Interviewer: This site on the acyl-coenzyme A thioesterase THEM4 offers an exposed strand edge, whose backbone needs hydrogen-bond partners, beside a helix that begins with glycines. How does a 70-residue minibinder satisfy both?

The target is: MESSFECRDDYEGYPGQLHGGVIAMLLDGVMTNCLFATGRVAVTAELGIRYLHPVRTNVPALVRARVERARTRLQIVVAELIQDGKVKARASAKFLEASKPRSPQAPKPKAPSVNG

The starting binder is: HFRYVQEVPVRLPDDRGEIVEVATITVDRPTPDSSEADVTIRPAGADEPNPDAPEIMRAAYAALAEIFPQ

Here is the predicted structure of the unmutated complex.
């Protein structure tokens, strides 16, 4: 999954530098969309970001993500933000699927439910 | 020591308006003023899916901006 972002100066933290929280939002967004494209519905359970270099405003940034590891309910997704051919930040995220596919016949001992 | 580590709670109002901790941000820097950092954001109850995680992560990004503007 790959997209381009205009690092408009409306998103500055320090002058000329893209806000650290915006960087996190961009990386999480591309990782989430990467999973969504695989047909999975999952929520972020942990996000790790390594900030390597300041991201400059008014310079296009490439953000890209890939699924690094996939389990039944757990996905590890990684992402990068790149400007001028240089990786400025890296992210790794753990996503958990909110629910298992519904079964017409739920095992009674494993999923006891109290009808209300 | 090589690194400076800071843990910051993220708080949001619950359905009753009570402010509760919903995530923890850890910022790990080589120096206190470094633009380089390792940041971890963990929503509360991160070992199980939290349907509020998208809202929590958005609040975490805002809080991160305050403590690590870049």
């Amino acid at each position: 999954m790959e997209s381009s972002f205009e690092c408009r100066d409306d998103y500055e933290g320090y002058p000329g530098q893209l806000h650290g929280g915006v960087i996190a939002m961009l990386l999480d967004g591309v990782m989430t969309n990467c999973l969504f494209a695989t047909g999975r519905v999952a929520v972020t359970a942990e996000l790790g970001i390594r900030y390597l270099h300041p991201v400059r405003t008014n310079v296009p940034a490439l953000v890209r993500a890939r699924v690094e590891r996939a389990r039944t309910r757990l996905q590890i997704v990684v992402a990068e933000l790149i400007q001028d051919g240089k990786v400025k930040a890296r992210a790794s995220a753990k996503f958990l699927e909110a629910s298992k596919p519904r079964s017409p016949q739920a095992p009674k001992p494993k999923a006891p439910s109290v009808n209300g | 020591h090589f690194r400076y580590v800071q843990e910051v709670p993220v708080r949001l109002p619950d359905d009753r308006g009570e402010i509760v901790e919903v995530a923890t941000i850890t910022v790990d820097r080589p120096t206190p003023d470094s633009s380089e950092a390792d940041v971890t954001i963990r929503p509360a109850g991160a070992d199980e899916p939290n349907p509020d995680a998208p809202e929590i992560m958005r609040a975490a990004y805002a809080a991160l901006a305050e403590i690590f503007p870049q």

Designer: It pairs its third strand with that edge and lays its helix alongside. Structures and binding effects alike are predictions from modelled interfaces, not measurements.

Interviewer: The first candidate carries P9E and P49M: keep or toss, binding-wise?

Designer: Keep; predicted binding improves, making this the current lead. Binder loop residue M49 retains proline's contacts with target L96, E97 and A98, and its longer, flexible side chain also reaches V43. Binder position 9 makes no lasting contact either way, though neither mutation is isolated.

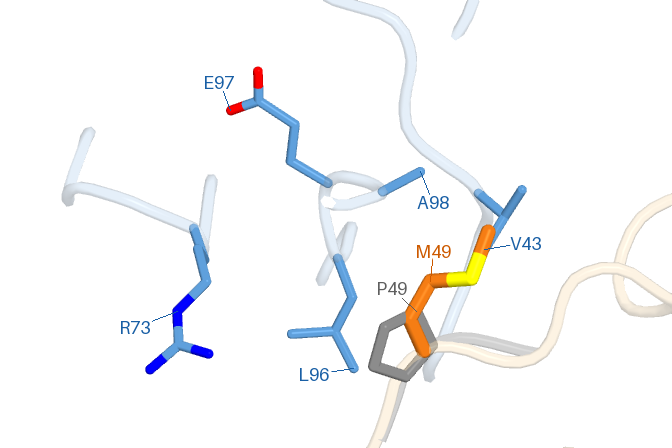
P49M beside target V43, R73, L96, E97 and A98, with the old side chain gray, the new orange and target residues blue. The close-ups each come from a single predicted structure, whose polar contacts are dashed; the text goes by what most predictions agree on, which may be fewer bonds.

Interviewer: Does the A37L, I41V variant hold onto the target as well as that lead?

Designer: No, its predicted hold is far weaker. Both strand positions keep their backbone hydrogen bonds. The leucine adds packing against target Y51, but the shorter valine gives up packing against target L47, and binder L64 leaves the target helix.

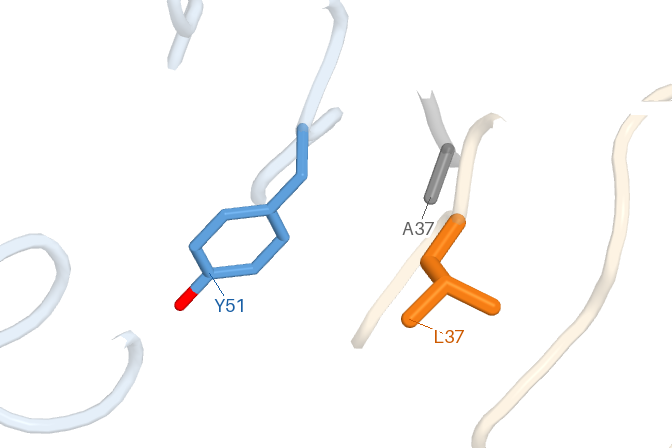
A37L beside target Y51.

Interviewer: Would you expect P43G with F68L to help engagement?

Designer: No, predicted engagement is about the same, so the lead stays. Glycine loses proline's contact with target A45, while the leucine still meets target Y51 and forms a backbone hydrogen bond to G20. Gains and losses may cancel.

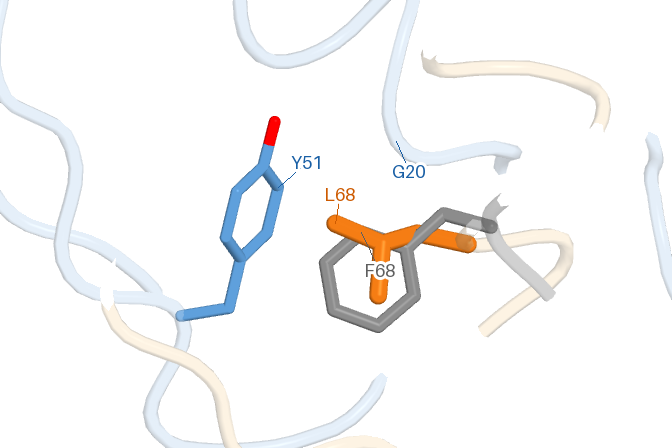
F68L beside target G20 and Y51.

Interviewer: Do E36F and L64Y improve recognition?

Designer: No, predicted recognition worsens. The loop phenylalanine gains packing on target R50 and L52, but the tyrosine loses leucine's seat on target G20 and G21. A ring may fit poorly where the helices approach so closely.

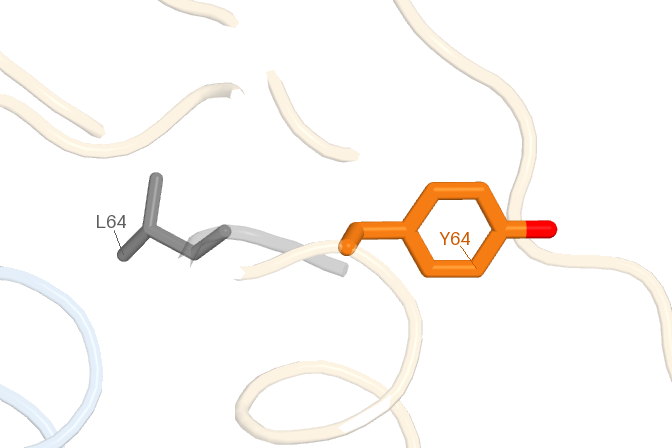
L64Y, with the old binder overlaid on the new pose and no target residue near enough to draw.

Interviewer: A37F with R42D: keep or toss?

Designer: Toss; predicted binding worsens sharply. The phenylalanine adds contact with target Y51, but aspartate loses arginine's packing and salt bridge with target E46. Either strand mutation could be responsible.

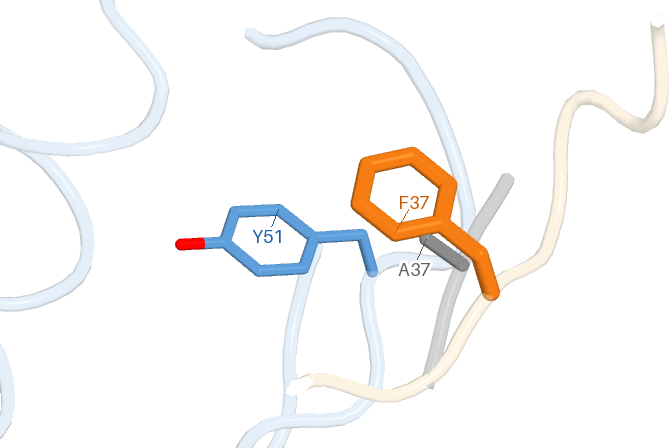
A37F beside target Y51.

Interviewer: Does the E48H, L64F candidate hold on as well?

Designer: No, it is predicted to hold far less well. Binder position 48 only grazes target L96 either way. The phenylalanine keeps target G20 and G21 and adds A24 and Y51, so the contacts don't explain the drop.

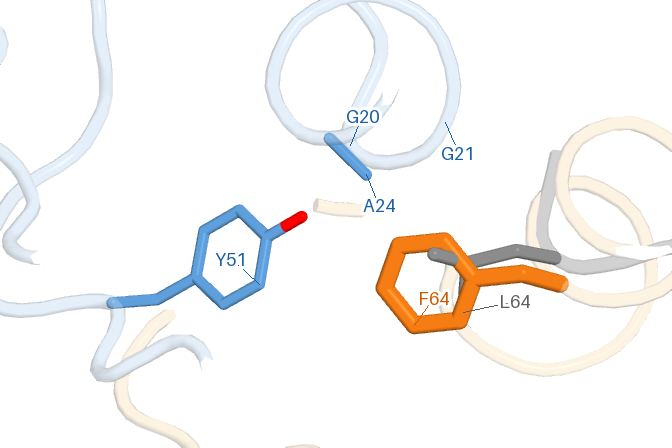
L64F near target G20, G21, A24 and Y51, with the old binder overlaid on the new pose.

Interviewer: Would you expect A37Y with L64Y to help?

Designer: No, I expect them to hinder engagement. Both tyrosines reach target Y51, the first by packing and the second by a hydrogen bond, while binder F68 loses target Y51 and G20. The new rings may displace an existing one.

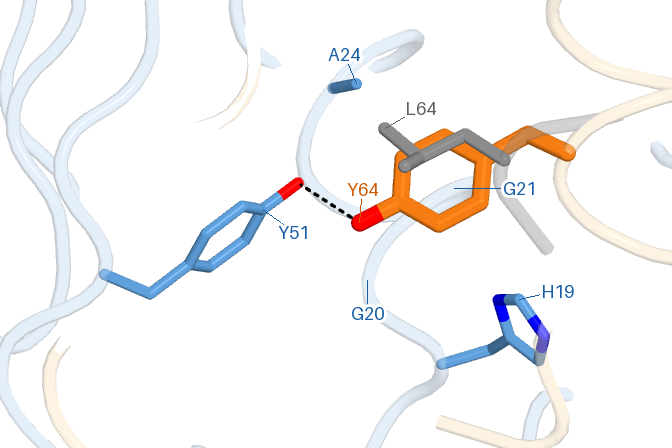
L64Y near target H19, G20, G21, A24 and Y51.

Interviewer: Do A37Y and R42M confer better recognition?

Designer: No, predicted recognition is much worse. The tyrosine again rests on target Y51. Methionine preserves packing against target E46 but, being uncharged, cannot keep the salt bridge.

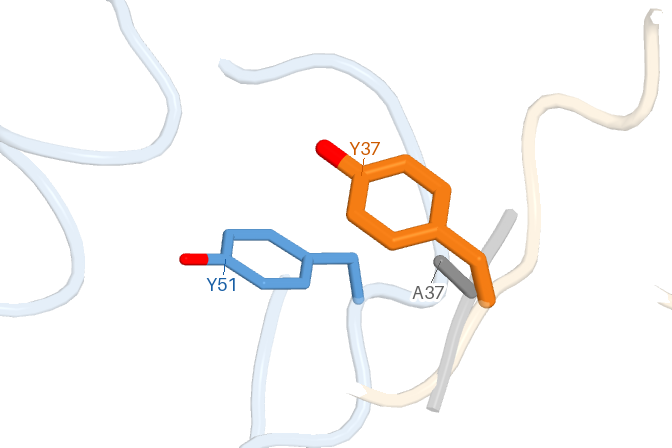
A37Y beside target Y51.

Interviewer: N50L with A65L: keep or toss?

Designer: Toss; modelled binding worsens. Binder loop position 50 loses its faint touch on target V43. Binder L65 keeps target H19 and adds G21, but its neighbour L64 loses target G20, perhaps because the extra bulk shifts the helix.

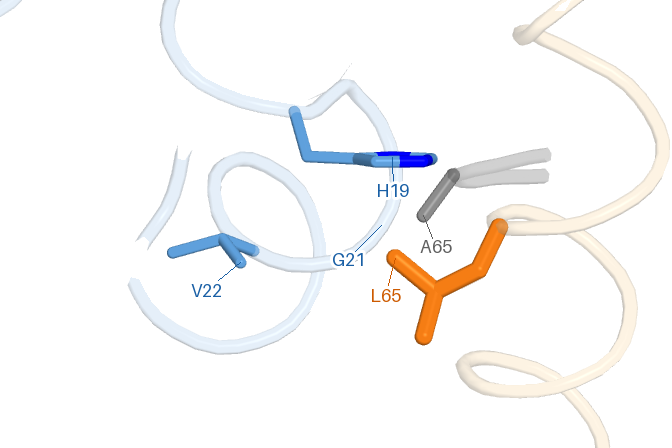
A65L beside target H19, G21 and V22.

Interviewer: Does the E36V, A37F variant hold on as well?

Designer: No, its predicted hold is weaker. The valine packs against target L52 and the phenylalanine against Y51, while binder M49 loses target L96 and binder L64 loses target G20. Local gains seem to cost fit elsewhere.

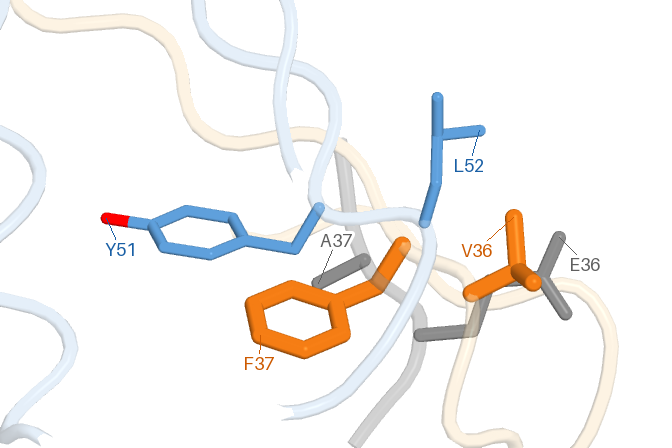
A37F and E36V beside target Y51 and L52.

Interviewer: Would you expect P43I with A65G to help?

Designer: Yes, predicted engagement improves, and both join P9E and P49M in the current lead. Proline lacks a backbone NH; isoleucine has one, and a backbone hydrogen bond replaces the packing on target A45, plausibly extending the strand pairing. Glycine gives up alanine's hydrogen bond and packing with target H19. The credit can't be divided.

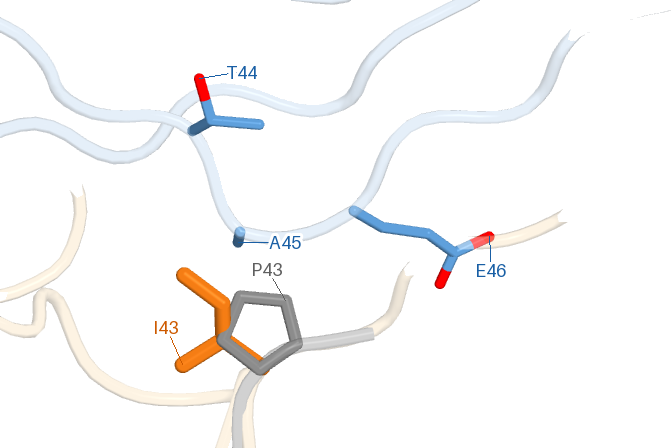
P43I beside target T44, A45 and E46.

Interviewer: Do N50V and G65N improve recognition over this lead?

Designer: No, predicted recognition worsens. The asparagine gains hydrogen bonds to target H19 and G21, and binder position 50 still only brushes target V43. However, binder M49 loses target V43, L96 and E97, which may outweigh the new bonds.

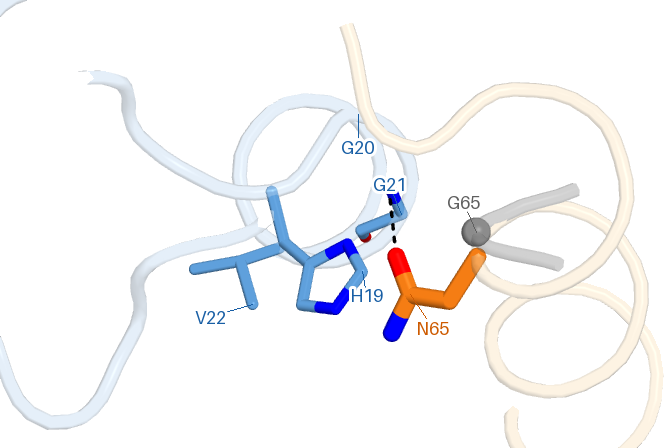
G65N beside target H19, G20, G21 and V22.

Interviewer: T40V with M49P: keep or toss?

Designer: Either; predicted binding is essentially unaffected, and the lead stays. Valine, similar in shape to threonine, still lies against target E46. Proline loses target V43 but retains L96, E97 and A98, so methionine's extra reach looks dispensable here.

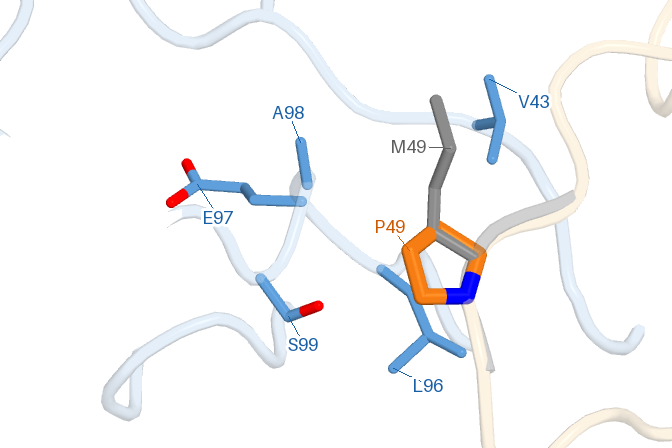
M49P near target V43, L96, E97, A98 and S99.

Interviewer: Does the A37I, Y61W candidate hold on as well?

Designer: No, its modelled hold is far weaker. The isoleucine adds packing on target Y51. On the binder helix, tryptophan still covers target A24, M25 and D28 but loses tyrosine's hydrogen bond to D28. Both mutations may contribute.

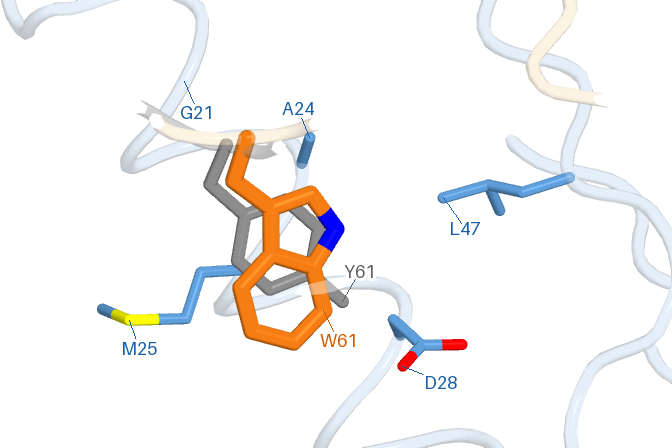
Y61W among target G21, A24, M25, D28 and L47.

Interviewer: Would you expect R42K with M49R to help?

Designer: No, they are predicted to hinder engagement. Lysine touches target E46 without the salt bridge. Binder R49 loses all of methionine's contacts, plausibly because a charge suits the nonpolar target V43 and L96 poorly.

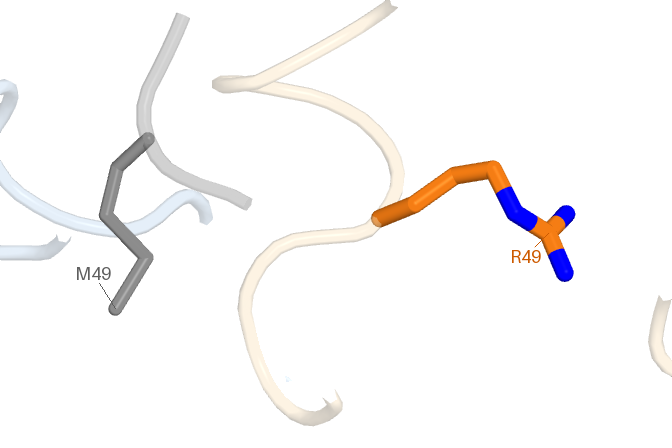
M49R, with the old binder overlaid on the new pose and no target residue near enough to draw.

Interviewer: Do D38N and I41V improve recognition?

Designer: No; predicted recognition is about unchanged, so neither is kept. Asparagine loses the salt bridge to target R50, and valine loses packing on target L47 while keeping its backbone bond. That tolerance points toward A37L as the earlier problem, though the lead differs.

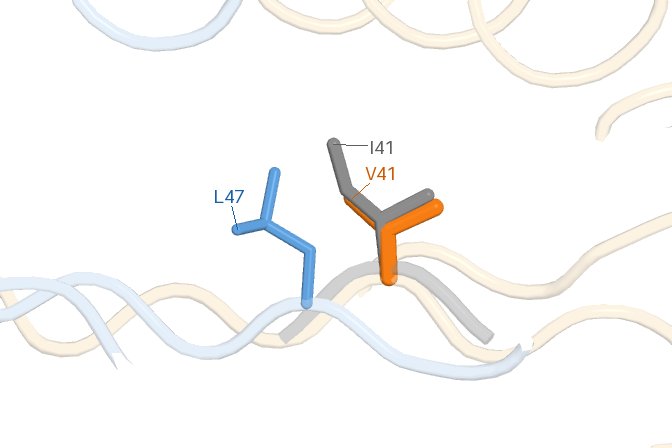
I41V beside target L47.

Interviewer: I41K with F68L: keep or toss?

Designer: Toss; predicted binding is far worse. The original residues meet target L47 and Y51 respectively, but this candidate can't be placed reliably, so its contacts are unknown. Since F68L is tolerated alongside P43G, I suspect the charge introduced beside target L47.

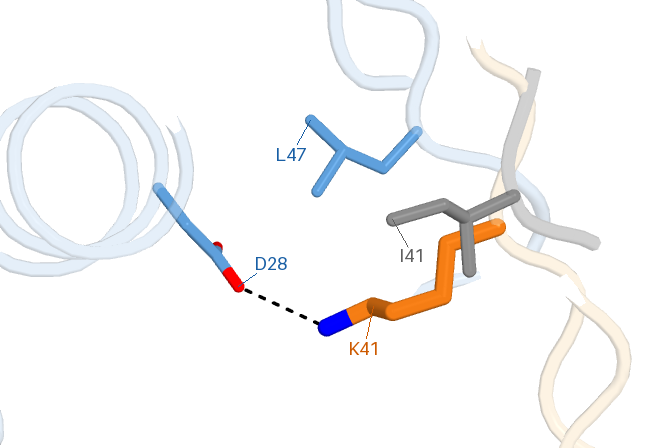
I41K with target D28 and L47.

Interviewer: Does the R42D, A46S variant hold on as well?

Designer: Yes, about as well by prediction, though the lead stays. Aspartate swaps the salt bridge for a like charge near target E46, and serine loosens the loop's contact with target A45. The contacts don't explain this tolerance, but it casts suspicion on binder position 37 in the earlier pairings with R42 mutations.

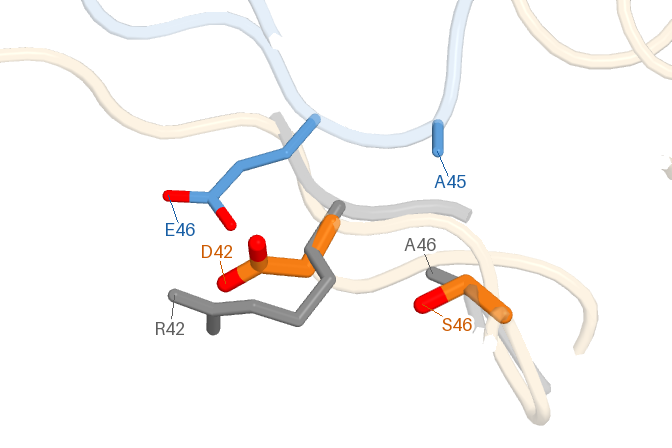
R42D and A46S beside target A45 and E46.

Interviewer: Which design comes out best overall?

Designer: The one carrying P9E, P43I, P49M and A65G, predicted to bind better than the start, with a confidently modelled interface.

Its sequence is: HFRYVQEVEVRLPDDRGEIVEVATITVDRPTPDSSEADVTIRIAGADEMNPDAPEIMRAAYAALGEIFPQ

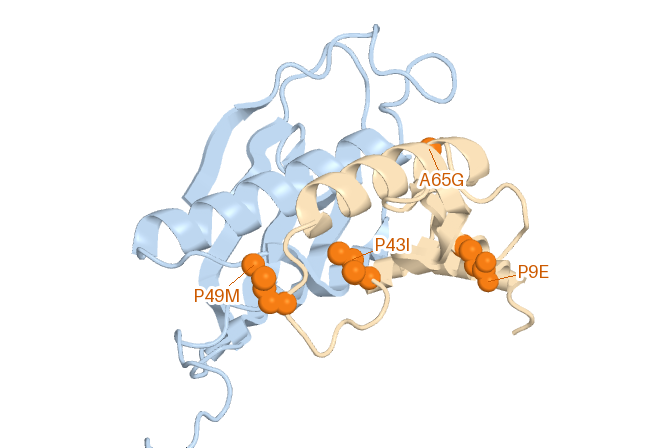
The final complex, target pale blue and binder pale orange, with side chains that differ from the start as orange spheres.

Interviewer: What does this target want from a binder?

Designer: The predictions favor backbone pairing from binder positions 37, 39, 41 and 43 to target Y51, I49, L47 and A45. Along that strand they favor small alanine at 37, nonpolar isoleucine or valine at 41, and a residue with a backbone NH, here isoleucine, at 43; glycine there brings no evident gain. The salt bridges from binder positions 38 and 42 look negotiable.

Elsewhere on the binder, they favor Y61 hydrogen bonding to target D28, L64 against the start of the target helix, a tiny residue at 65, methionine or proline at 49, and phenylalanine or leucine at 68 against target Y51.

They disfavor bulk at binder positions 37 and 65, aromatic rings at 64, and positive charge at 41 or 49. Those are inferences from paired mutations, but added contacts repeatedly fail to improve predicted binding.